# Substitutions in an antibody Fv designed against a MIP18 family-like protein

The target is a MIP18 family-like domain-containing protein from Lactobacillaceae, and the sequence used may represent one domain of it. The site is a largely helical surface bordered by loops, where small alanine and threonine side chains lie among charged ones.

Target sequence: MLREAAKLSKTETAVMTALADVIDPELGIDMVNLGLIYNVTVVDGHCDIAMTLTTMGCPLGNMLDDAITEAALSVDGVTECDIHLVWEPAWNMGMMTRYAKVALGIHE

Starting Fv: VH: QVQLQQSGDDLVKPGASVKLSCKASGYSFLYSAIDWIKQRPGQGLEWIGRILPLQAFTYYNEIFKGKATLTVDISSSTAYIQLSSLSSEDSAVYFCARYIITKKALVYWGQGTSVTVSS VL: DIQMTQSPASLSASVGETVTITCRTSGDIGNKLAWYQQKQGKSPQLLVYNANKLADGVPSRFSGSGSVTQYTLKISSLQPEDFGNYYCQHGDLDSSTFGGGTKVEIK

Here is the predicted structure of the unmutated complex.
């Protein structure tokens, strides 16, 4: 389930906040504000991140995997991190926050 | 350019309350962490607490529970601290600062607000 | 709770000297330690995070080292702008503690 239906826990909120430090090197905007993080769950120290990319086959996967994992593991209470690349729903520009749209010059 | 602009200095009476503000600009306020720090004249830094705006989760230094209340207004990108039951011990400069979780450090600081409690 | 003991409380040094400030912790903090500089009447500024990572824009004459329970800030070749107060800080998501501070004065 990629849609957020309930409140995040304190640890999950901290992971989302830490993921806002992970910048897409081409766009200069973080993964969270770009709408690429679909879900974060933390259970017994295990963090599962469901996310997507704007284009299939992006070669940045290894670098982003390492940066996302490092950000998640920086949060107290997270001891493991798995990243799940998903393609449903397909990403679209409506998933970006207002901050990201303004930063990229996108008219709403 | 990240900026934290704090409200102006206050002179207040003992027993009153005061609410200080910290307006953020130049970054995504919602996905951030904001700390408040106290510094009495001629003394060191004392951590008050932290708020994560996304879910308004707060963390407090135990000695400030009951004294300080941290809140946010997402629409104005502003963090607040309310200090209650003021006494001379509360006379200090109060800083807000952006805590960066991945660095475990206070990277950007506001200019500070001086609160003076006098009879 | 982690207790922080910072030493010395003050020191005097001349421009060009190298000084060392130490922060001891009551338990292993896993390099979760930062150093700040505060000049009189100003806000603190981050110098070092994660024990040994230099913050952006900070001159390379500043360096952090240490591990476990003992951490050190070194200032090589002091400059006139380096005089002021220095604080170590340890924190996790739910807590933070500052050391007592070190005043660095011109001799």
């Amino acid at each position: 389930m990629l849609r957020e239906a309930a409140k995040l826990s304190k640890t999950e909120t901290a992971v989302m906040t830490a993921l806002a430090d992970v910048i897409d090197p081409e766009l200069g905007i973080d993964m969270v504000n770009l709408g690429l993080i679909y879900n974060v769950t933390v259970v017994d120290g295990h963090c599962d991140i469901a996310m997507t990319l704007t284009t299939m086959g992006c070669p940045l996967g290894n670098m982003l995997d390492d940066a996302i994992t490092e950000a998640a593991l920086s949060v107290d209470g997270v001891t493991e991190c798995d990243i799940h690349l998903v393609w449903e729903p397909a990403w679209n520009m409506g998933m970006m926050t207002r901050y990201a749209k303004v930063a990229l010059g996108i008219h709403e | 350019q990240v900026q934290l602009q704090q409200s102006g200095d206050d002179l207040v009476k003992p027993g009153a309350s005061v609410k200080l503000s910290c307006k953020a600009s130049g970054y995504s306020f919602l996905y951030s962490a904001i700390d408040w720090i106290k510094q009495r004249p001629g003394q060191g830094l004392e951590w008050i607490g932290r708020i994560l705006p996304l879910q308004a989760f707060t963390y407090y230094n135990e000695i400030f529970k009951g004294k300080a209340t941290l809140t946010v207004d997402i629409s104005s990108s502003t963090a607040y601290i309310q200090l209650s039951s003021l006494s001379s011990e509360d006379s200090a400069v109060y800083f807000c600062a952006r805590y960066i979780i991945t660095k475990k450090a206070l990277v950007y600081w506001g200019q500070g607000t001086s609160v003076t409690v006098s009879s | 709770d982690i207790q922080m003991t910072q030493s010395p409380a003050s020191l005097s040094a001349s421009v060009g000297e190298t000084v060392t400030i130490t922060c001891r912790t009551s338990g292993d903090i896993g390099n979760k330690l930062a150093w700040y500089q505060q000049k009189q009447g100003k806000s603190p500024q981050l110098l070092v995070y994660n024990a040994n990572k230099l913050a952006d824009g900070v001159p390379s004459r500043f360096s952090g080292s240490g591990s476990v329970t003992q951490y050190t800030l070194k200032i090589s070749s002091l400059q006139p702008e380096d005089f002021g107060n220095y604080y170590c800080q340890h924190g996790d998501l739910d807590s933070s503690t500052f050391g007592g501070g070190t005043k660095v004065e011109i001799k």

Binder residues are marked HC (heavy chain) or LC (light chain), and numbering is sequential along each chain. All structures and binding outcomes described here come from computation, not experiment. Each variant is compared with the current lead, initially the starting Fv.

(1) LC L93->Y replaces a CDR-L3 leucine that rests against target A14 and makes a backbone hydrogen bond to target D76. The variant ranks far lower. Tyrosine touches both residues, but the hydrogen bond disappears, suggesting that the larger ring displaces the loop backbone.

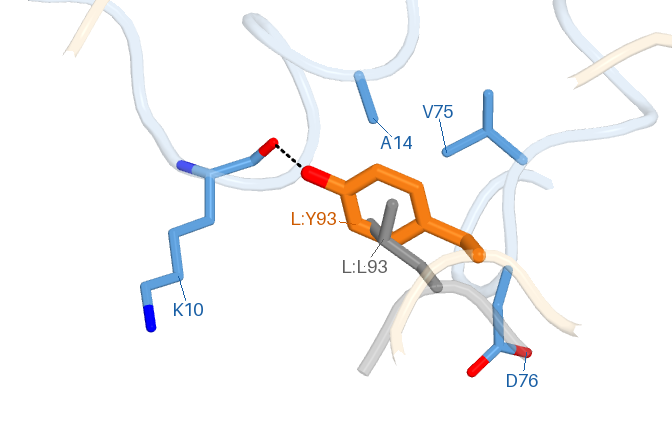
LC L93->Y near target K10, A14, V75 and D76, with the old side chain gray, the new one orange and target residues blue. Throughout, dashed lines are the polar contacts of just the one model drawn; the discussion ignores those that don't recur across predictions.

(2) HC S28->G removes a CDR-H1 side chain that hydrogen-bonds to target N33 and contacts target Y99. The substitution is expected to enhance affinity, and this variant becomes the current lead. Glycine only grazes those residues, but HC Y31 gains contact with target M16. A more flexible backbone may let the loop settle more favorably.

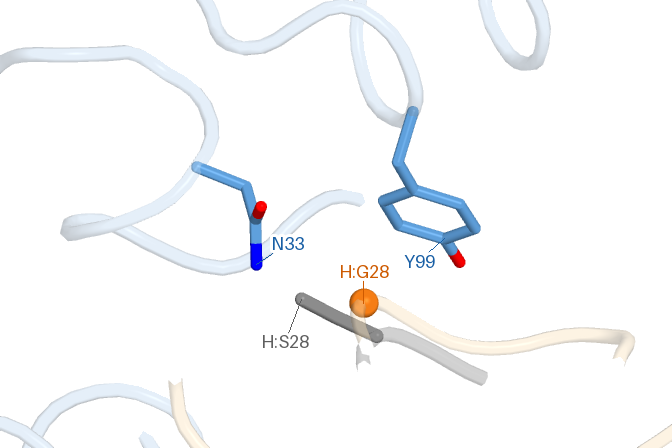
HC S28->G beside target N33 and Y99.

(3) HC G28->D is paired with HC Q55->V in CDR-H2. The glycine lightly brushes target N33 and Y99, while the glutamine lies against target L8 and T13. Together they rank far lower. The model yields no reliable pose, so contacts cannot explain the result, and neither substitution can be blamed alone.

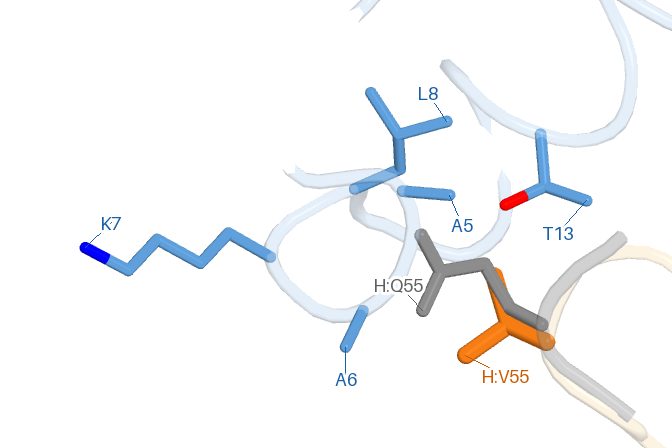
HC Q55->V with target A5, A6, K7, L8 and T13.

(4) HC I101->E alters a CDR-H3 isoleucine that covers target A14, T17 and A18. The change is predicted to be very harmful. Glutamate touches target A18 and V75 instead, and HC L52 loses contact with target A14. A carboxylate is probably costly to strip of water against this largely nonpolar patch.

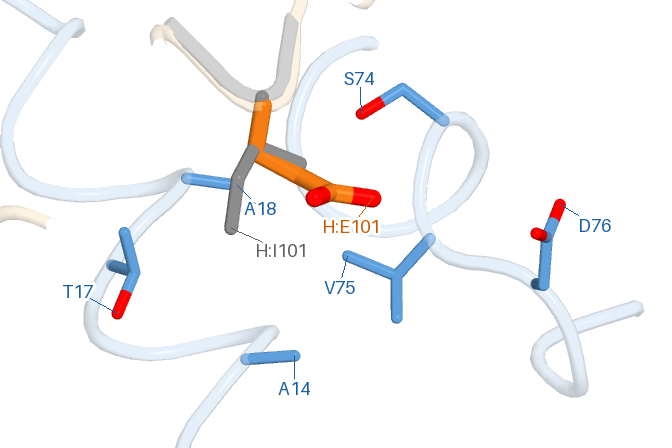
HC I101->E among target A14, T17, A18 and V75.

(5) HC Y27->N accompanies HC T102->D. The CDR-H1 tyrosine scarcely reaches target Y99, whereas the CDR-H3 threonine contacts target A18, D21 and A71 and hydrogen-bonds to that aspartate. The pair is expected to reduce affinity sharply. HC N27 stays peripheral and HC D102 merely skims target S74, although HC Y31 gains target A20 and HC R98 forms a salt bridge with target D21. Repulsion between the new aspartate and target D21 is plausible, but the two substitutions are not separated.

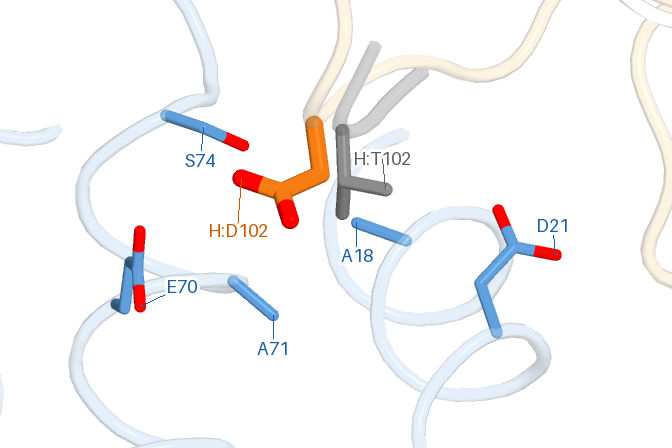
HC T102->D near target A18, D21, A71 and S74.

(6) HC Q55->K puts a positive charge in place of the glutamine touching target L8 and T13. It is predicted to be harmless but no improvement, so the current lead stands. Lysine contacts target A5, A6 and T13 and hydrogen-bonds to the backbone of target A5, A6 and L8. These bonds may only repay the cost of desolvating and ordering a long, charged side chain.

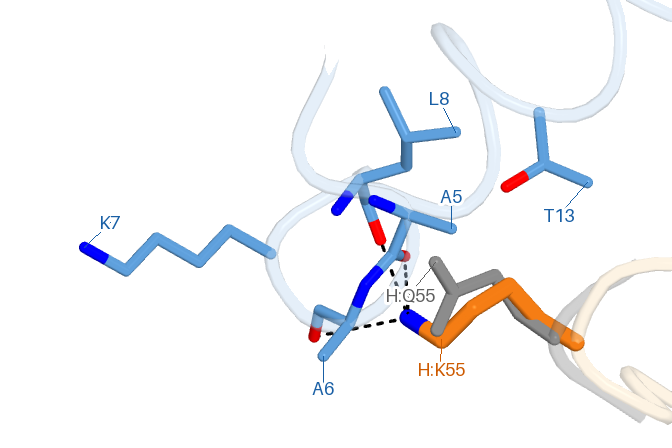
HC Q55->K alongside target A5, A6, L8 and T13.

(7) HC L30->F enlarges a CDR-H1 residue that has no persistent contact with the target. The variant ranks about level and is not kept. Phenylalanine also finds no lasting partner, though HC L54 gains target L8. The ring probably lies too far out to matter much.

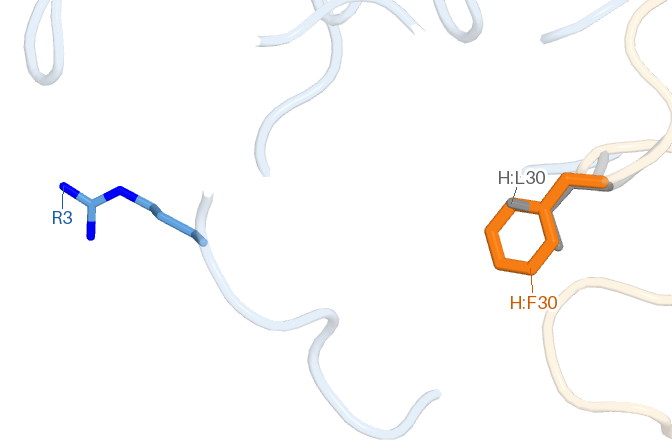
HC L30->F with target R3.

(8) HC L30->M changes the same outlying residue, while HC Y31->F removes the hydroxyl from a tyrosine lying against target M16 and V32. This combination ranks lower. Methionine remains unengaged, phenylalanine keeps only target V32, and LC L93 loses its backbone hydrogen bond to target D76. The hydroxyl may help position the ring, although an effect of the methionine cannot be excluded.

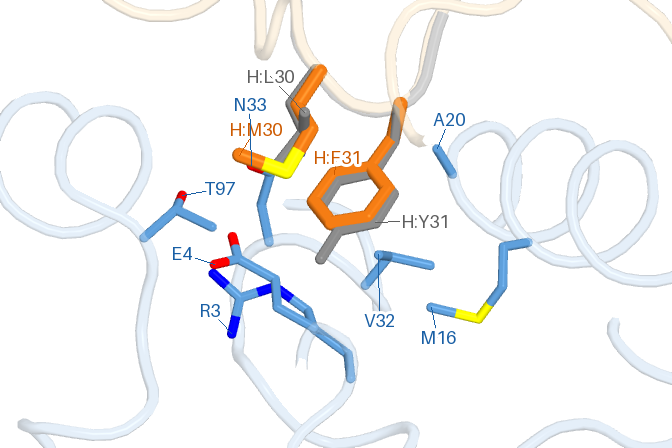
HC L30->M and HC Y31->F with target R3, M16, A20, V32 and N33.

(9) HC I101->Y introduces an aromatic ring where isoleucine meets target A14, T17 and A18. The substitution is predicted to be harmful. Tyrosine keeps those partners, but HC T102 loses target A18, and both the HC K104 salt bridge and the LC D92 contact with target D76 vanish. The added bulk seems to push neighboring residues out of place.

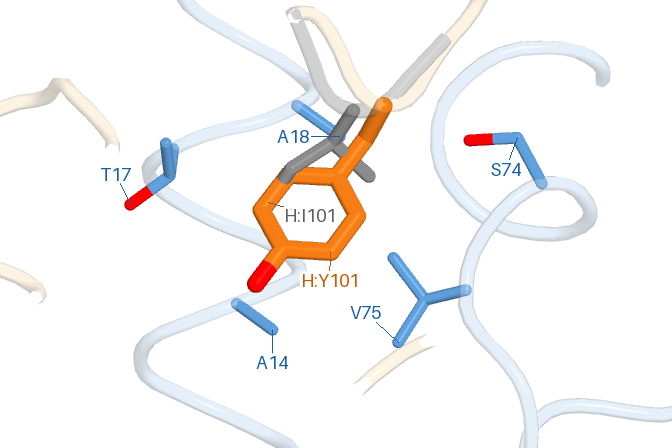
HC I101->Y beside target A14, T17, A18 and S74.

(10) HC G26->F adds a large side chain to a CDR-H1 glycine in marginal contact with target Y99. A large reduction in affinity is expected. Phenylalanine makes no stable contact, HC Y27 settles against target Y99, and HC Y31 loses target M16. The loop may depend on a backbone conformation that glycine adopts more readily.

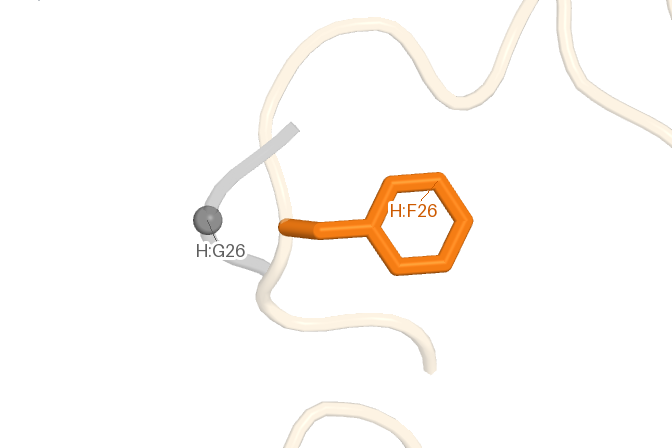
HC G26->F, with no target residue near enough to be drawn.

(11) HC Q55->E exchanges the amide touching target L8 and T13 for a similarly sized acid. The variant ranks higher and becomes the current lead. Glutamate retains both contacts, adds target K7 and hydrogen-bonds to the backbone of target L8. The nearby lysine may favor an acid, but no salt bridge appears, and the tolerance of HC K55 argues against charge alone.

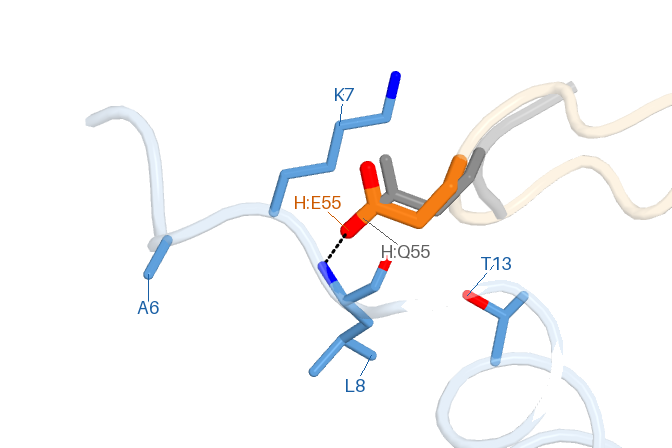
HC Q55->E near target A6, K7, L8 and T13.

(12) HC E55->K and HC F57->D alter CDR-H2 together. The glutamate contacts target K7, L8 and T13, and the phenylalanine spans target K7, S9, K10 and T13. The pair is predicted to be helpful, and both substitutions enter the current lead. Lysine touches target A5, A6, L8 and T13 and preserves a hydrogen bond to the target L8 backbone. Aspartate contacts only target K10, while HC L54 trades target M16 for A5. Since lysine alone was no better than glutamine, the gain may come from placing an acid by target K10, or from the two substitutions cooperating.

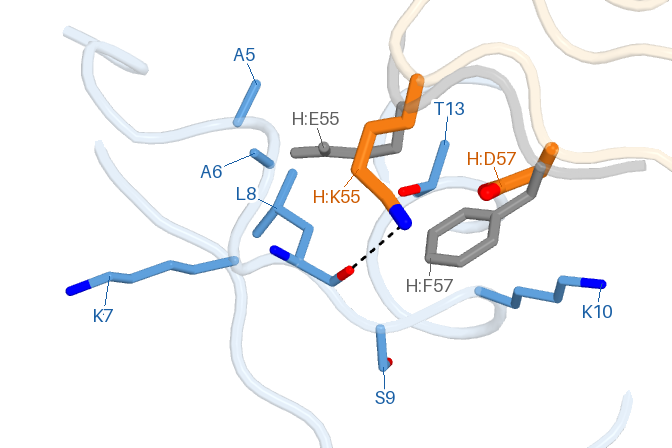
HC E55->K and HC F57->D along target A5 through K10 and T13.

(13) HC L52->V shortens a CDR-H2 leucine seated against target T13. The variant falls far lower in rank. Valine hardly reaches target T13 or T17, and HC K55 also loses target T13, although HC Y31 gains a backbone hydrogen bond to target T17. The reach of leucine likely keeps this loop properly seated on the helix.

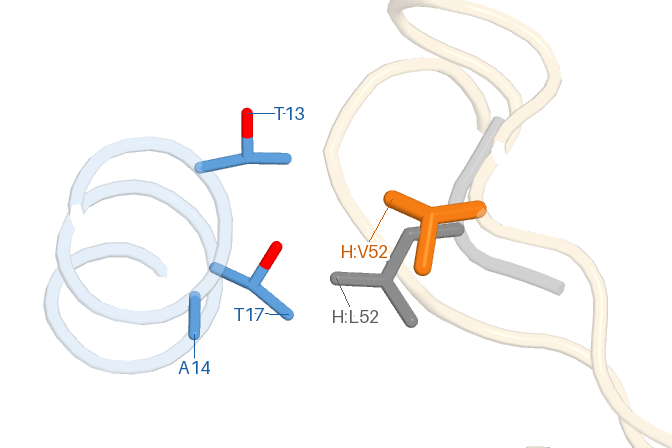
HC L52->V facing target T13, A14 and T17.

(14) HC T102->Q lengthens the residue that contacts target A18, D21 and A71 and hydrogen-bonds to the aspartate. Predicted affinity is essentially unchanged, and threonine stays. Glutamine lies against target A71 and S74, while HC R98 forms a salt bridge with target D21, which may compensate for the lost hydrogen bond.

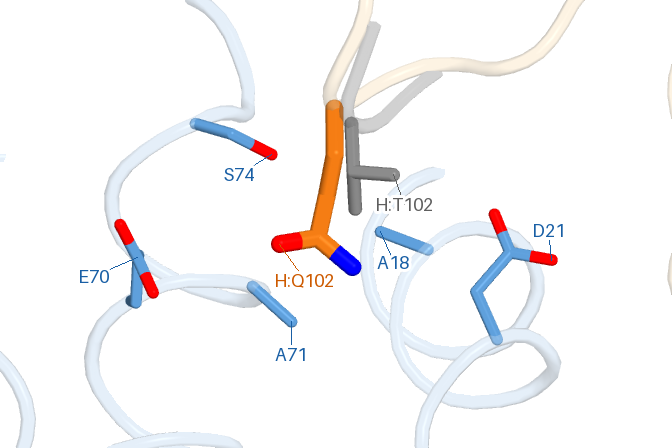
HC T102->Q among target A18, D21, A71 and S74.

(15) HC S32->L replaces a small CDR-H1 residue that just brushes target T17. It is expected to reduce affinity. Leucine engages that threonine no better, while HC Y27 gains contact with target Y99 and hydrogen bonds to target D30 and the target A20 backbone. These added contacts do not explain the decline, though they could reflect a strained rearrangement of the loop.

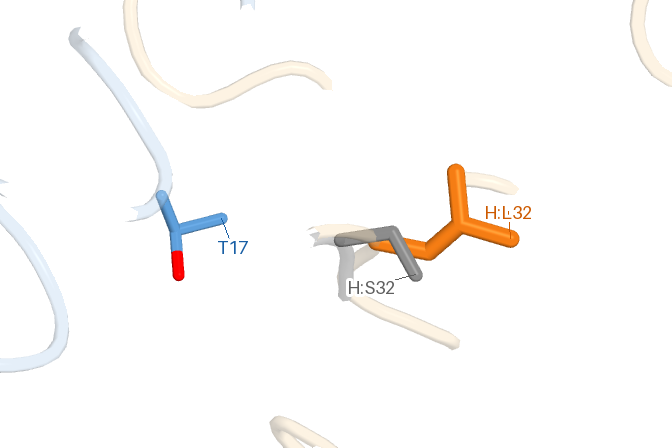
HC S32->L next to target T17.

(16) HC Y31->L puts an aliphatic side chain in place of the ring touching target M16 and V32. The variant ranks lower. Leucine keeps both partners, but HC K55 loses target T13. As in variant 8, a contact elsewhere is lost along with the tyrosine, suggesting that it helps orient the binder.

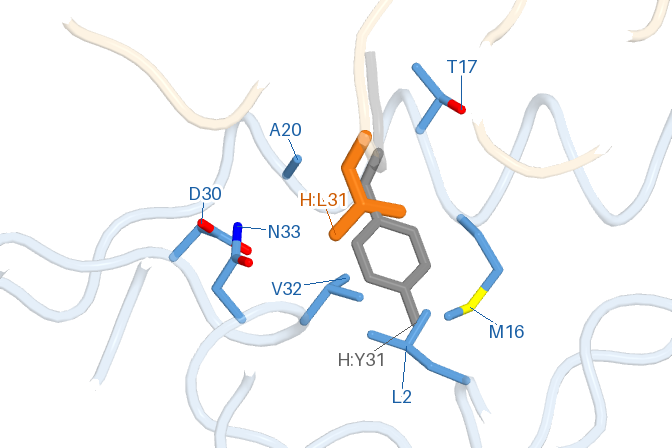
HC Y31->L near target M16, T17, A20 and V32.

The best design overall is variant 12, which carries HC S28->G, HC Q55->K and HC F57->D relative to the start, with an unchanged light chain. It ranks far higher than the starting Fv, and its interface is predicted with confidence.

Final Fv: VH: QVQLQQSGDDLVKPGASVKLSCKASGYGFLYSAIDWIKQRPGQGLEWIGRILPLKADTYYNEIFKGKATLTVDISSSTAYIQLSSLSSEDSAVYFCARYIITKKALVYWGQGTSVTVSS VL: DIQMTQSPASLSASVGETVTITCRTSGDIGNKLAWYQQKQGKSPQLLVYNANKLADGVPSRFSGSGSVTQYTLKISSLQPEDFGNYYCQHGDLDSSTFGGGTKVEIK

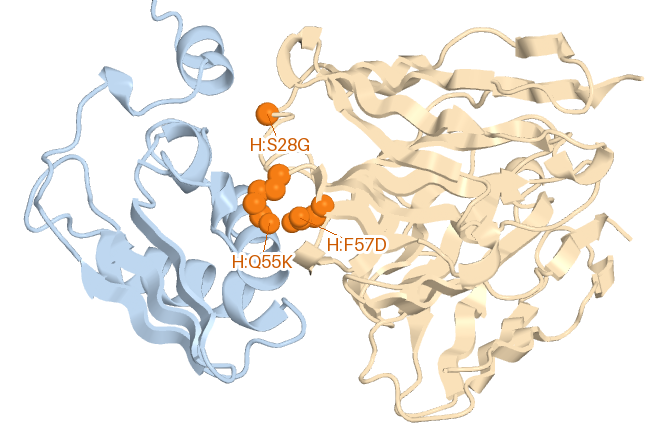
The whole final complex, with the target pale blue, the binder pale orange and side chains that differ from the start shown as orange spheres.

Against this target, the predictions favor closely fitted hydrophobic side chains along the central helix. HC I101 covers target A14, T17 and A18, HC L52 meets target T13, HC Y31 lies against target M16 and V32, and LC L93 touches target A14. Polar contacts surround this core: HC K104 and LC K32 form salt bridges with target D76, and a neutral polar residue, threonine or glutamine, suits HC 102. In CDR-H2, the favored pairing is lysine at HC 55, reaching the target L8 backbone, with aspartate at HC 57 beside target K10. In CDR-H1, glycine is favored at HC 26 and 28.

The predictions argue against an acid at HC 101 and possibly HC 102, bulky rings at HC 26, HC 101 or LC 93, a shorter side chain at HC 52, a larger one at HC 32, and replacement of HC Y31. Extra contacts alone do not ensure higher predicted affinity, so each substitution is best judged together with its effects on the rest of the interface.